# Shaping a minibinder against a Tox-REase-3 domain

An isoleucine on a β-strand, with a proline two places before it and a helix bearing leucines and charged residues nearby, is the landmark of this site. It belongs to a Tox-REase-3 domain-containing protein from Kutzneria sp., the target for a 91-residue minibinder.

Target sequence: MGNLVKVNKPDADADKLAERIGGESRMKFENDPAGKEYDTITDRYVAETKPANFTLNKDWRRQAKAVFDMAVKTGRTPYFHFEGPPGPGVLEALKRYAERYAIEPVIDLEPLG

Starting binder: MSRLDRELADVQARVRAARSEAEIARARERLRRIARRYGVDVFNFDTPDGRGFGVLFPGDGEAPVYLTPDEDALPQLRRAFRRAVRRARAR

Modelled complex:
Amino acid sequence: MGNLVKVNKPDADADKLAERIGGESRMKFENDPAGKEYDTITDRYVAETKPANFTLNKDWRRQAKAVFDMAVKTGRTPYFHFEGPPGPGVLEALKRYAERYAIEPVIDLEPLG
Amino acid sequence: MSRLDRELADVQARVRAARSEAEIARARERLRRIARRYGVDVFNFDTPDGRGFGVLFPGDGEAPVYLTPDEDALPQLRRAFRRAVRRARAR
């Protein structure tokens, strides 16, 4: 997938997640044909953060799938942060992707502040 | 104490005693084996610090149960597991 490249867009929540888990915020892989942007990439994780009261939607399903796919392709673990408890549909969707990709994600429910 | 109660208590005790991510992974797998024996579907996931794991029972509608070394989650785990057994029997 090539080197990581910074995405030049402000995202304070992505920056806070990077501070917590020790990586670079607002990144993409230079050779990713889809050009997907990730909130935080570390040596260990491909990571996303969502605000409080987040609910399931198809855009998020695509993002979650991309996180799992890139994590597997790059030897990383999917990391999902939620500022508040997500709805049960969100966690069940993560279960289905975890089964499909045969990898257990990290799920972080601690508020960033 | 039932067999299930003893097995779930053992999972919590293993998390409390764990000194590595590998030991946590073995505790997760032990819970999966218990769940399979009772016909219960379960989703395990890692915690950020690697010192525990979260457990979700599909269809439960409740928050996940977190097994960590710092808290006793056994009452919550028992309740969630028993609900899952009842759901599995109703199918």

Every structure and every verdict on binding here came from computation, and none from experiment. Each candidate carried one change to the best design up to that point, which I call the parent.

## 1. Pro58Phe

With Pro58Phe in place, the binder was predicted to outperform the starting design. With proline in this loop, it had found no reliable placement on the target. Now it docked, with Phe58 lying against Leu91, Glu92 and Lys95 of the target helix. The ring probably suited both the leucine and the hydrocarbon stems of the charged residues, although removing proline may also have freed the loop. This candidate became the parent.

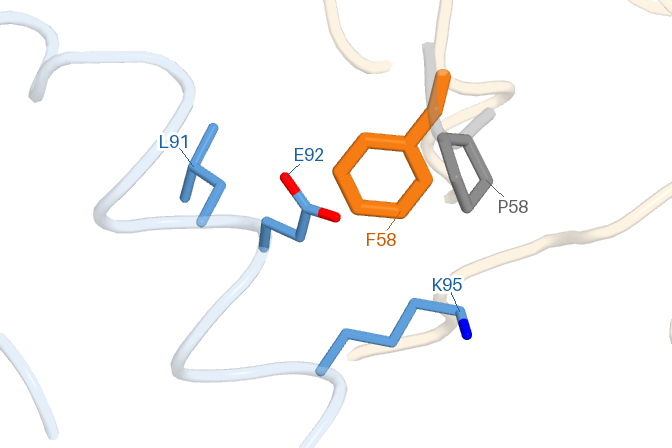
Pro58Phe, with the old side chain in gray, the new one in orange, and target Leu91, Glu92 and Lys95 in blue. These views use one predicted model apiece and draw its polar contacts as dashes; some don't hold up in repeat predictions, and the text doesn't count them.

## 2. Phe45Glu

The predicted outcome of Phe45Glu for engagement of the target was a large loss. Phe45, on the binder's first strand, had rested on target Ile107, and with glutamate there the binder could no longer be placed with confidence. Burying a carboxylate against an isoleucine would cost hydration and return little, which is the likely reason. Phe45 stayed.

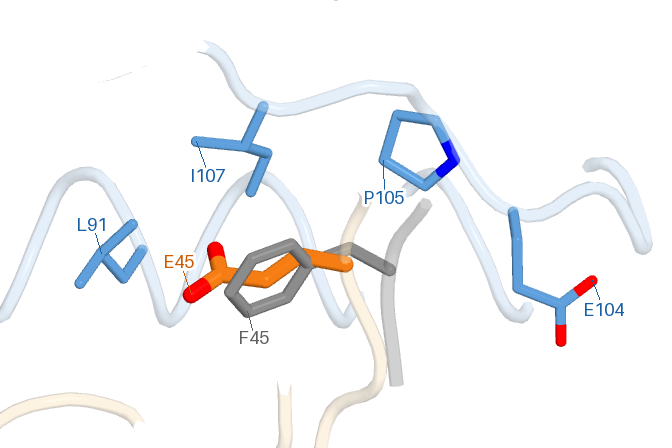
Phe45Glu laid onto the parent's pose, beside target Leu91, Glu104, Pro105 and Ile107.

## 3. Phe43Arg

Where Phe43Arg was made, the binder's modelled affinity fell steeply. Phe43, on the same strand, had reached from Leu94 and Lys95 of the target helix across to target Pro105 and Ile107. Arginine left no convincing complex, presumably because it brought a positive charge into a greasy patch bordered by a lysine. The change was dropped.

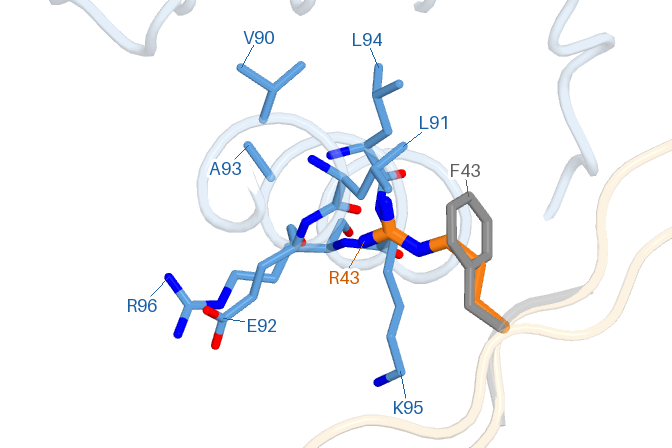
Phe43Arg superposed on the parent's pose, with the target stretch from Val90 to Arg96.

## 4. Phe43Ile

Compared with the parent, Phe43Ile produced far looser predicted binding. The side chain was still hydrophobic, yet the arrangement that had set the ring against target Leu94, Lys95, Pro105 and Ile107 gave way to an uncertain placement. Hydrophobicity alone was apparently not enough in this parent, which kept its phenylalanine.

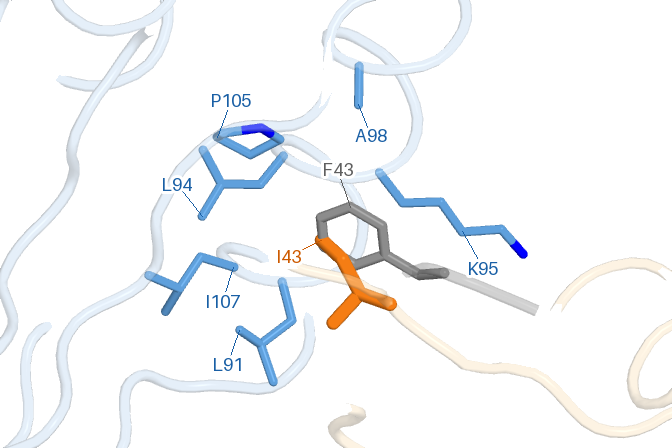
Phe43Ile among target Leu91, Leu94, Lys95, Ala98, Pro105 and Ile107.

## 5. Phe58Tyr

With Phe58Tyr in place, the binder underperformed the parent in the prediction. Phenylalanine in this loop had touched target Leu91, Glu92 and Lys95, whereas tyrosine kept only Glu92. I suspect the hydroxyl, which needs water or a polar partner, drew the ring away from the leucine. Phe58 was retained.

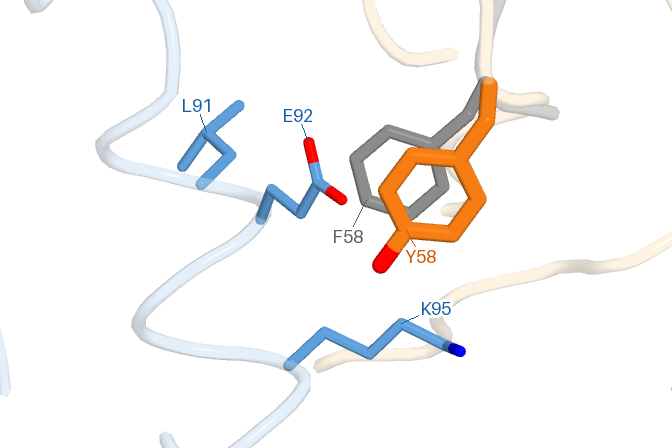
Phe58Tyr beside target Leu91, Glu92 and Lys95.

## 6. Leu56Tyr

The computed outcome of Leu56Tyr for engagement of the target was an improvement. Both side chains, on the binder's second strand, leaned on target Leu91, so the difference showed elsewhere. Binder Tyr66 gained a hydrogen bond to the backbone of target Ile107 and a contact with target Leu109. The larger ring may have adjusted how the binder's sheet sat against the target. Tyr56 was carried forward.

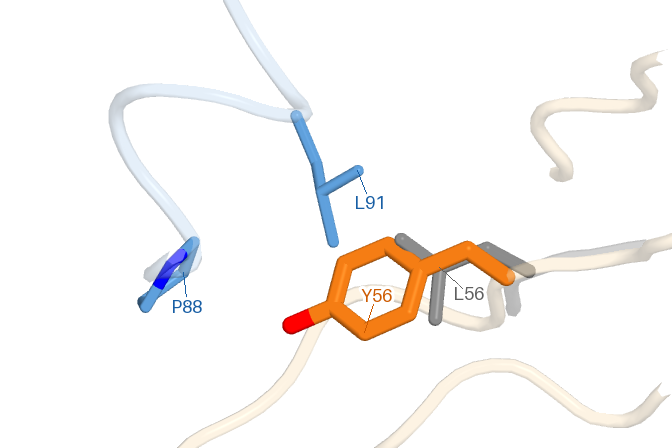
Leu56Tyr with target Pro88 and Leu91.

## 7. Tyr56Arg

Where Tyr56Arg was made, predicted affinity dropped sharply. Tyrosine had covered target Leu91, while the arginine candidate had no dependable docking position. Leucine and tyrosine both offer a broad nonpolar surface, and a flexible, charged side chain was probably a poor substitute. The parent kept Tyr56.

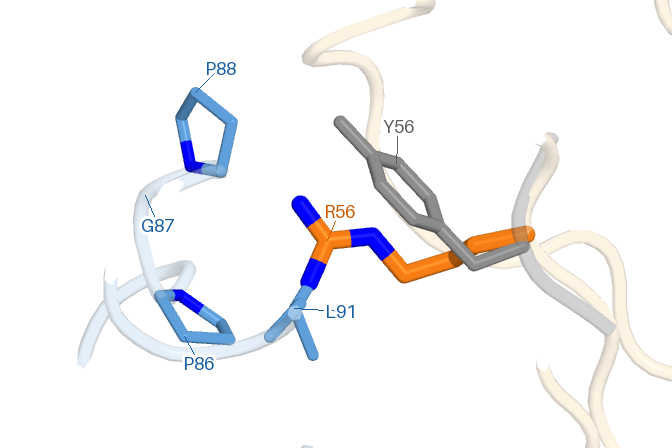
Tyr56Arg overlaid on the parent's pose, near target Pro86, Gly87, Pro88 and Leu91.

## 8. Asp46Gln

Asp46Gln produced much tighter predicted binding than the parent's. Here the binder's first strand paired with the target's, through main-chain hydrogen bonds to target Pro105 and Ile107, and aspartate had also touched target Val106. Glutamine kept all of this, added packing against Pro105, and hydrogen-bonded to the backbone of target Glu104.

Glutamine is one carbon longer and can donate a hydrogen bond, which a carboxylate cannot; it also removes a negative charge near a glutamate. These advantages seem to have outweighed three losses: the salt bridge from binder Arg32 to target Glu104, the contact of binder Phe45 with target Pro105, and the hydrogen bond from binder Tyr66. This candidate became the parent.

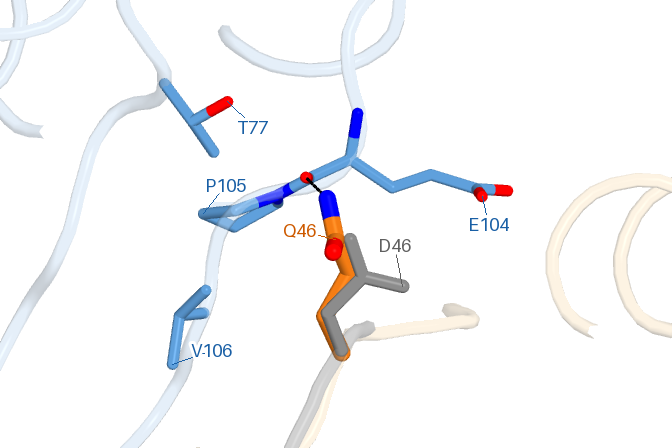
Asp46Gln with target Thr77, Glu104, Pro105 and Val106.

## 9. Glu21Pro

With Glu21Pro in place, the binder was predicted to fall short of the parent. Glu21, in the binder's second helix, had formed a salt bridge with target Arg44, and proline made no lasting contact with the target. Binder Arg32 regained its bridge to target Glu104, but that apparently did not make up for the lost pair. Glu21 stayed.

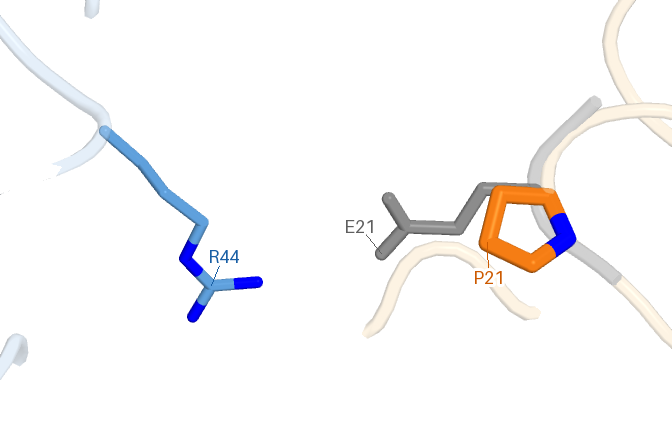
Glu21Pro and target Arg44.

## 10. Gln46Met

For modelled engagement of the target, the outcome of Gln46Met was a loss. Methionine preserved the strand pairing and the packing against target Pro105 and Val106, and the binder's Arg32 bridge returned. Missing was the hydrogen bond to the backbone of target Glu104. Since methionine has similar reach, the comparison pointed to glutamine's amide as the useful part. The change was discarded.

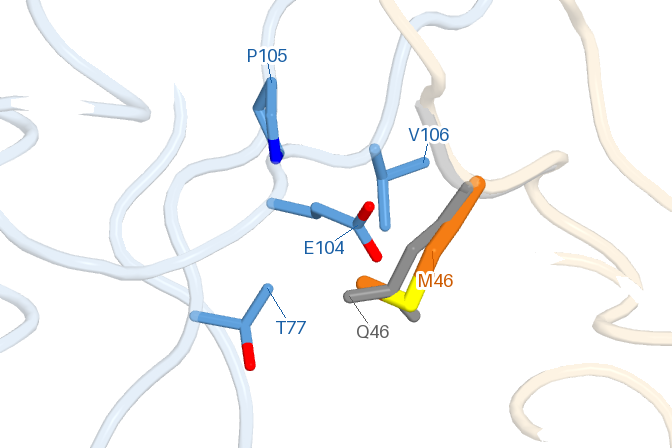
Gln46Met beside target Thr77, Glu104, Pro105 and Val106.

## 11. Gln46Val

Where Gln46Val was made, the binder's expected affinity slipped. Valine generally suits a strand, and it held the main-chain pairing while nestling against target Glu104, Pro105 and Val106. Touching Glu104 seemed to be worth less than hydrogen-bonding to its backbone, and the parent stood.

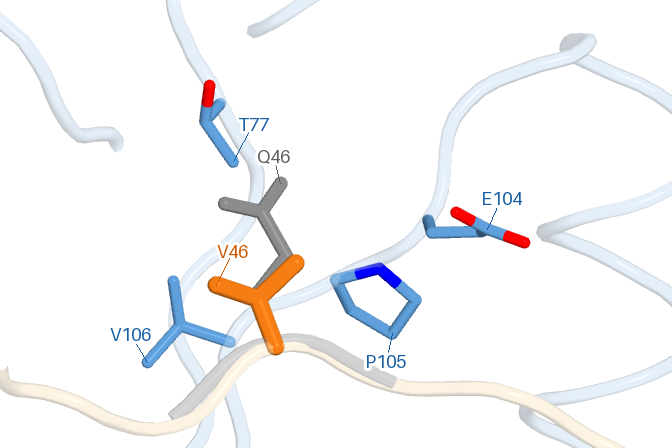
Gln46Val alongside target Thr77, Glu104, Pro105 and Val106.

## 12. Gln46Ala

Set against the parent, Gln46Ala gave much looser computed binding. The strand pairing survived, as did contact with target Val106, but alanine lost both the hydrogen bond to target Glu104 and the packing on target Pro105. That double loss may explain why it fared worse than methionine or valine, even though binder Arg32 and Tyr66 picked up target Glu104 and Leu109, respectively. Gln46 remained.

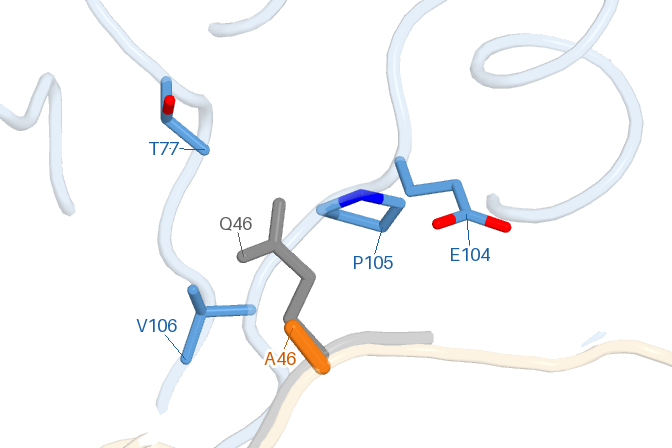
Gln46Ala near target Thr77, Glu104, Pro105 and Val106.

## 13. Phe45Leu

With Phe45Leu in place, the binder was predicted to underperform the parent. Leucine kept target Ile107 and added target Pro105, but the surroundings shifted. The backbone of binder Pro48 gained hydrogen bonds to target Arg44 and Tyr45, and binder Gln46 traded packing on Pro105 for packing on target Glu104. Meanwhile binder Arg28 stopped packing against Glu104, and binder Phe43 left target Leu91. The smaller side chain may have seated the strand less well, though such mixed contacts give no clear cause. Phe45 was kept.

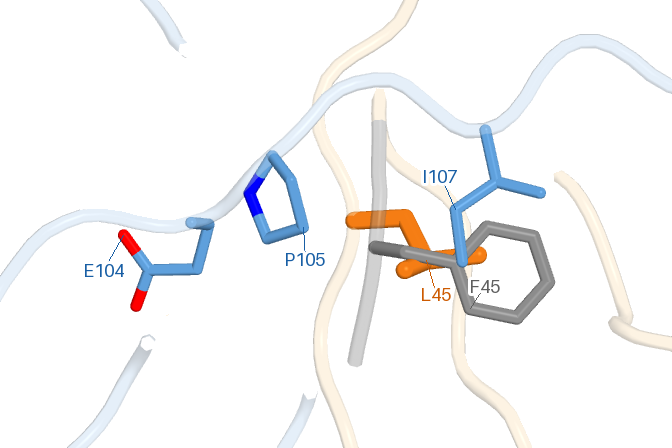
Phe45Leu with target Glu104, Pro105 and Ile107.

## 14. Phe43Val

The predicted outcome of Phe43Val was essentially no change in engagement. In this parent Phe43 touched target Leu91, Leu94, Lys95, Pro105 and Ile107, and valine reached only Leu91 and Lys95. New contacts, from binder Tyr56 to target Pro86 and from binder Pro64 to target Leu109, may have compensated. The contacts do not explain why valine was tolerated when isoleucine was not, but isoleucine was tried before Tyr56 and Gln46 were there to help. The parent was left as it was.

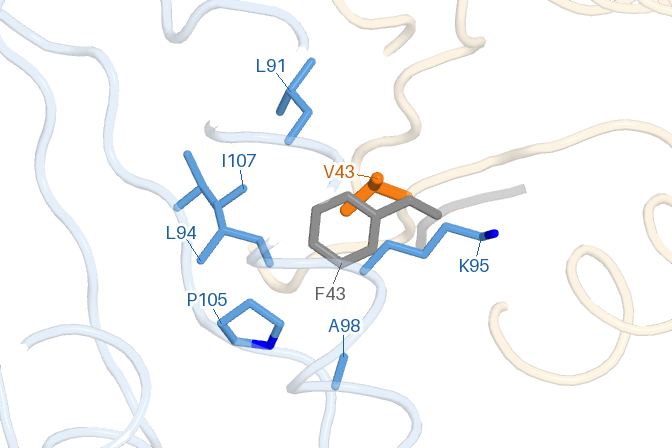
Phe43Val amid target Leu91, Leu94, Lys95, Ala98, Pro105 and Ile107.

## 15. Phe43Tyr

Where Phe43Tyr was made, modelled affinity plunged. Phenylalanine had fitted between the target's helix and strand, and one added hydroxyl left the binder without a credible pose. The tip of the ring probably pointed into a nonpolar spot with neither room nor a partner for an oxygen. The change was not kept.

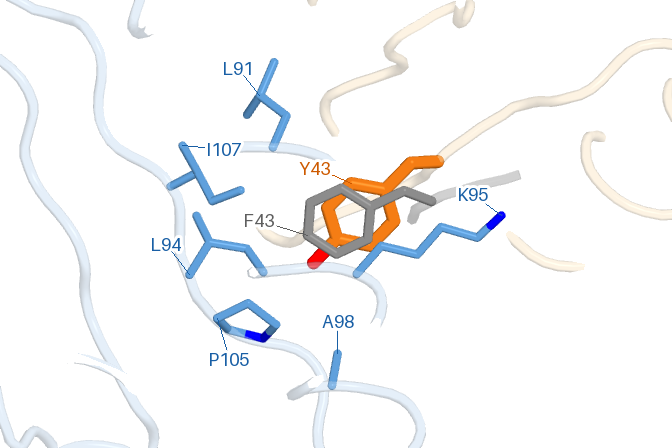
Phe43Tyr with target Leu91, Leu94, Lys95, Ala98, Pro105 and Ile107.

## 16. Phe45Trp

Phe45Trp produced predicted binding about equivalent to the parent's. The indole kept target Ile107 and spread onto target Leu91 and Pro105, while binder Arg32 again paired with target Glu104. There seemed to be room for a larger aromatic group, but the extra contacts brought no clear gain, and Phe45 stayed.

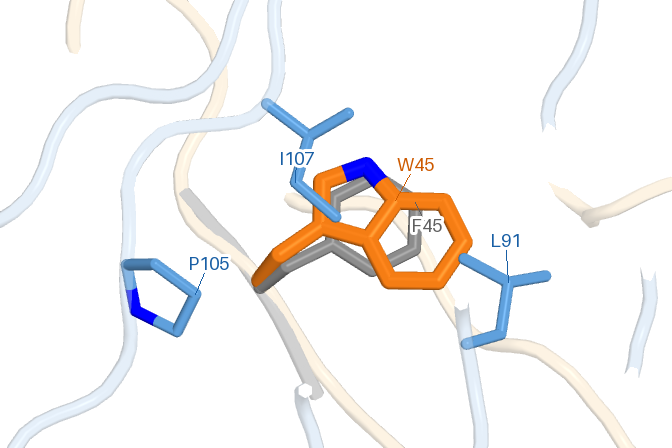
Phe45Trp beside target Leu91, Pro105 and Ile107.

## 17. Gln46Glu

With Gln46Glu in place, the binder trailed the parent in computed binding. Glutamate has almost the shape of glutamine, and it kept the strand pairing and the contacts with target Pro105 and Val106. It lost the hydrogen bond to the backbone of target Glu104, although the binder's Arg32 bridge reappeared. This again suggested that the amide's ability to donate mattered, with the added charge a possible further cost. Gln46 was retained.

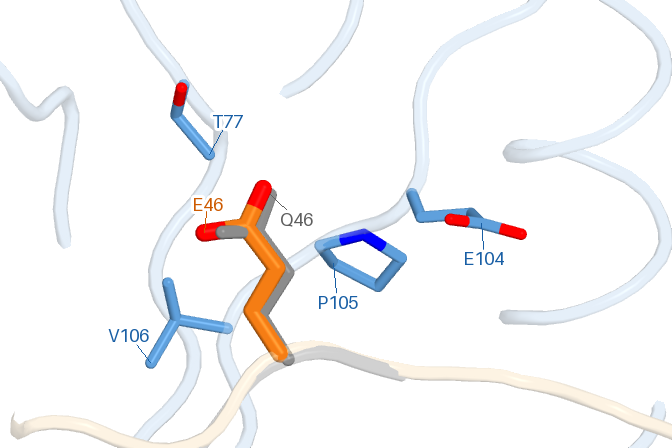
Gln46Glu with target Thr77, Glu104, Pro105 and Val106.

## The best design and what the target wants

The best design was candidate 8, carrying Asp46Gln + Leu56Tyr + Pro58Phe. It was predicted to bind far better than the start, with a confidently modelled interface.

Final binder: MSRLDRELADVQARVRAARSEAEIARARERLRRIARRYGVDVFNFQTPDGRGFGVYFFGDGEAPVYLTPDEDALPQLRRAFRRAVRRARAR

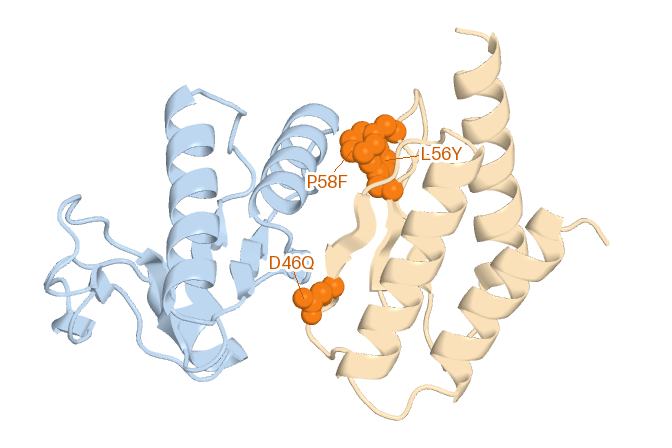
The whole final complex, with the target pale blue, the binder pale orange, and side chains that differ from the start as orange spheres.

The predictions favored a binder strand that paired with the target backbone at Pro105 and Ile107, with glutamine at binder position 46 reaching the backbone of target Glu104. Acidic, hydrophobic and small residues all kept the pairing, yet all did worse.

Beside that strand, they favored aromatic side chains over the target's nonpolar surface from Leu91 to Ile107. On the binder, that meant phenylalanine or tryptophan at 45, tyrosine at 56 and phenylalanine at 58. Phenylalanine also suited 43, where only valine matched it.

Charges were best placed around this core. Binder Glu21 paired with target Arg44, and replacing it with proline cost predicted binding. Binder Arg28 and Asp41 paired with target Glu104 and Lys95, though neither was varied, and Asp41 also lay close to the like charges of target Glu92 and Glu99. What the predictions argued against most strongly was arginine at binder position 43 or 56, glutamate at 45, alanine or aspartate at 46, and tyrosine or, in the earlier parent, isoleucine at 43.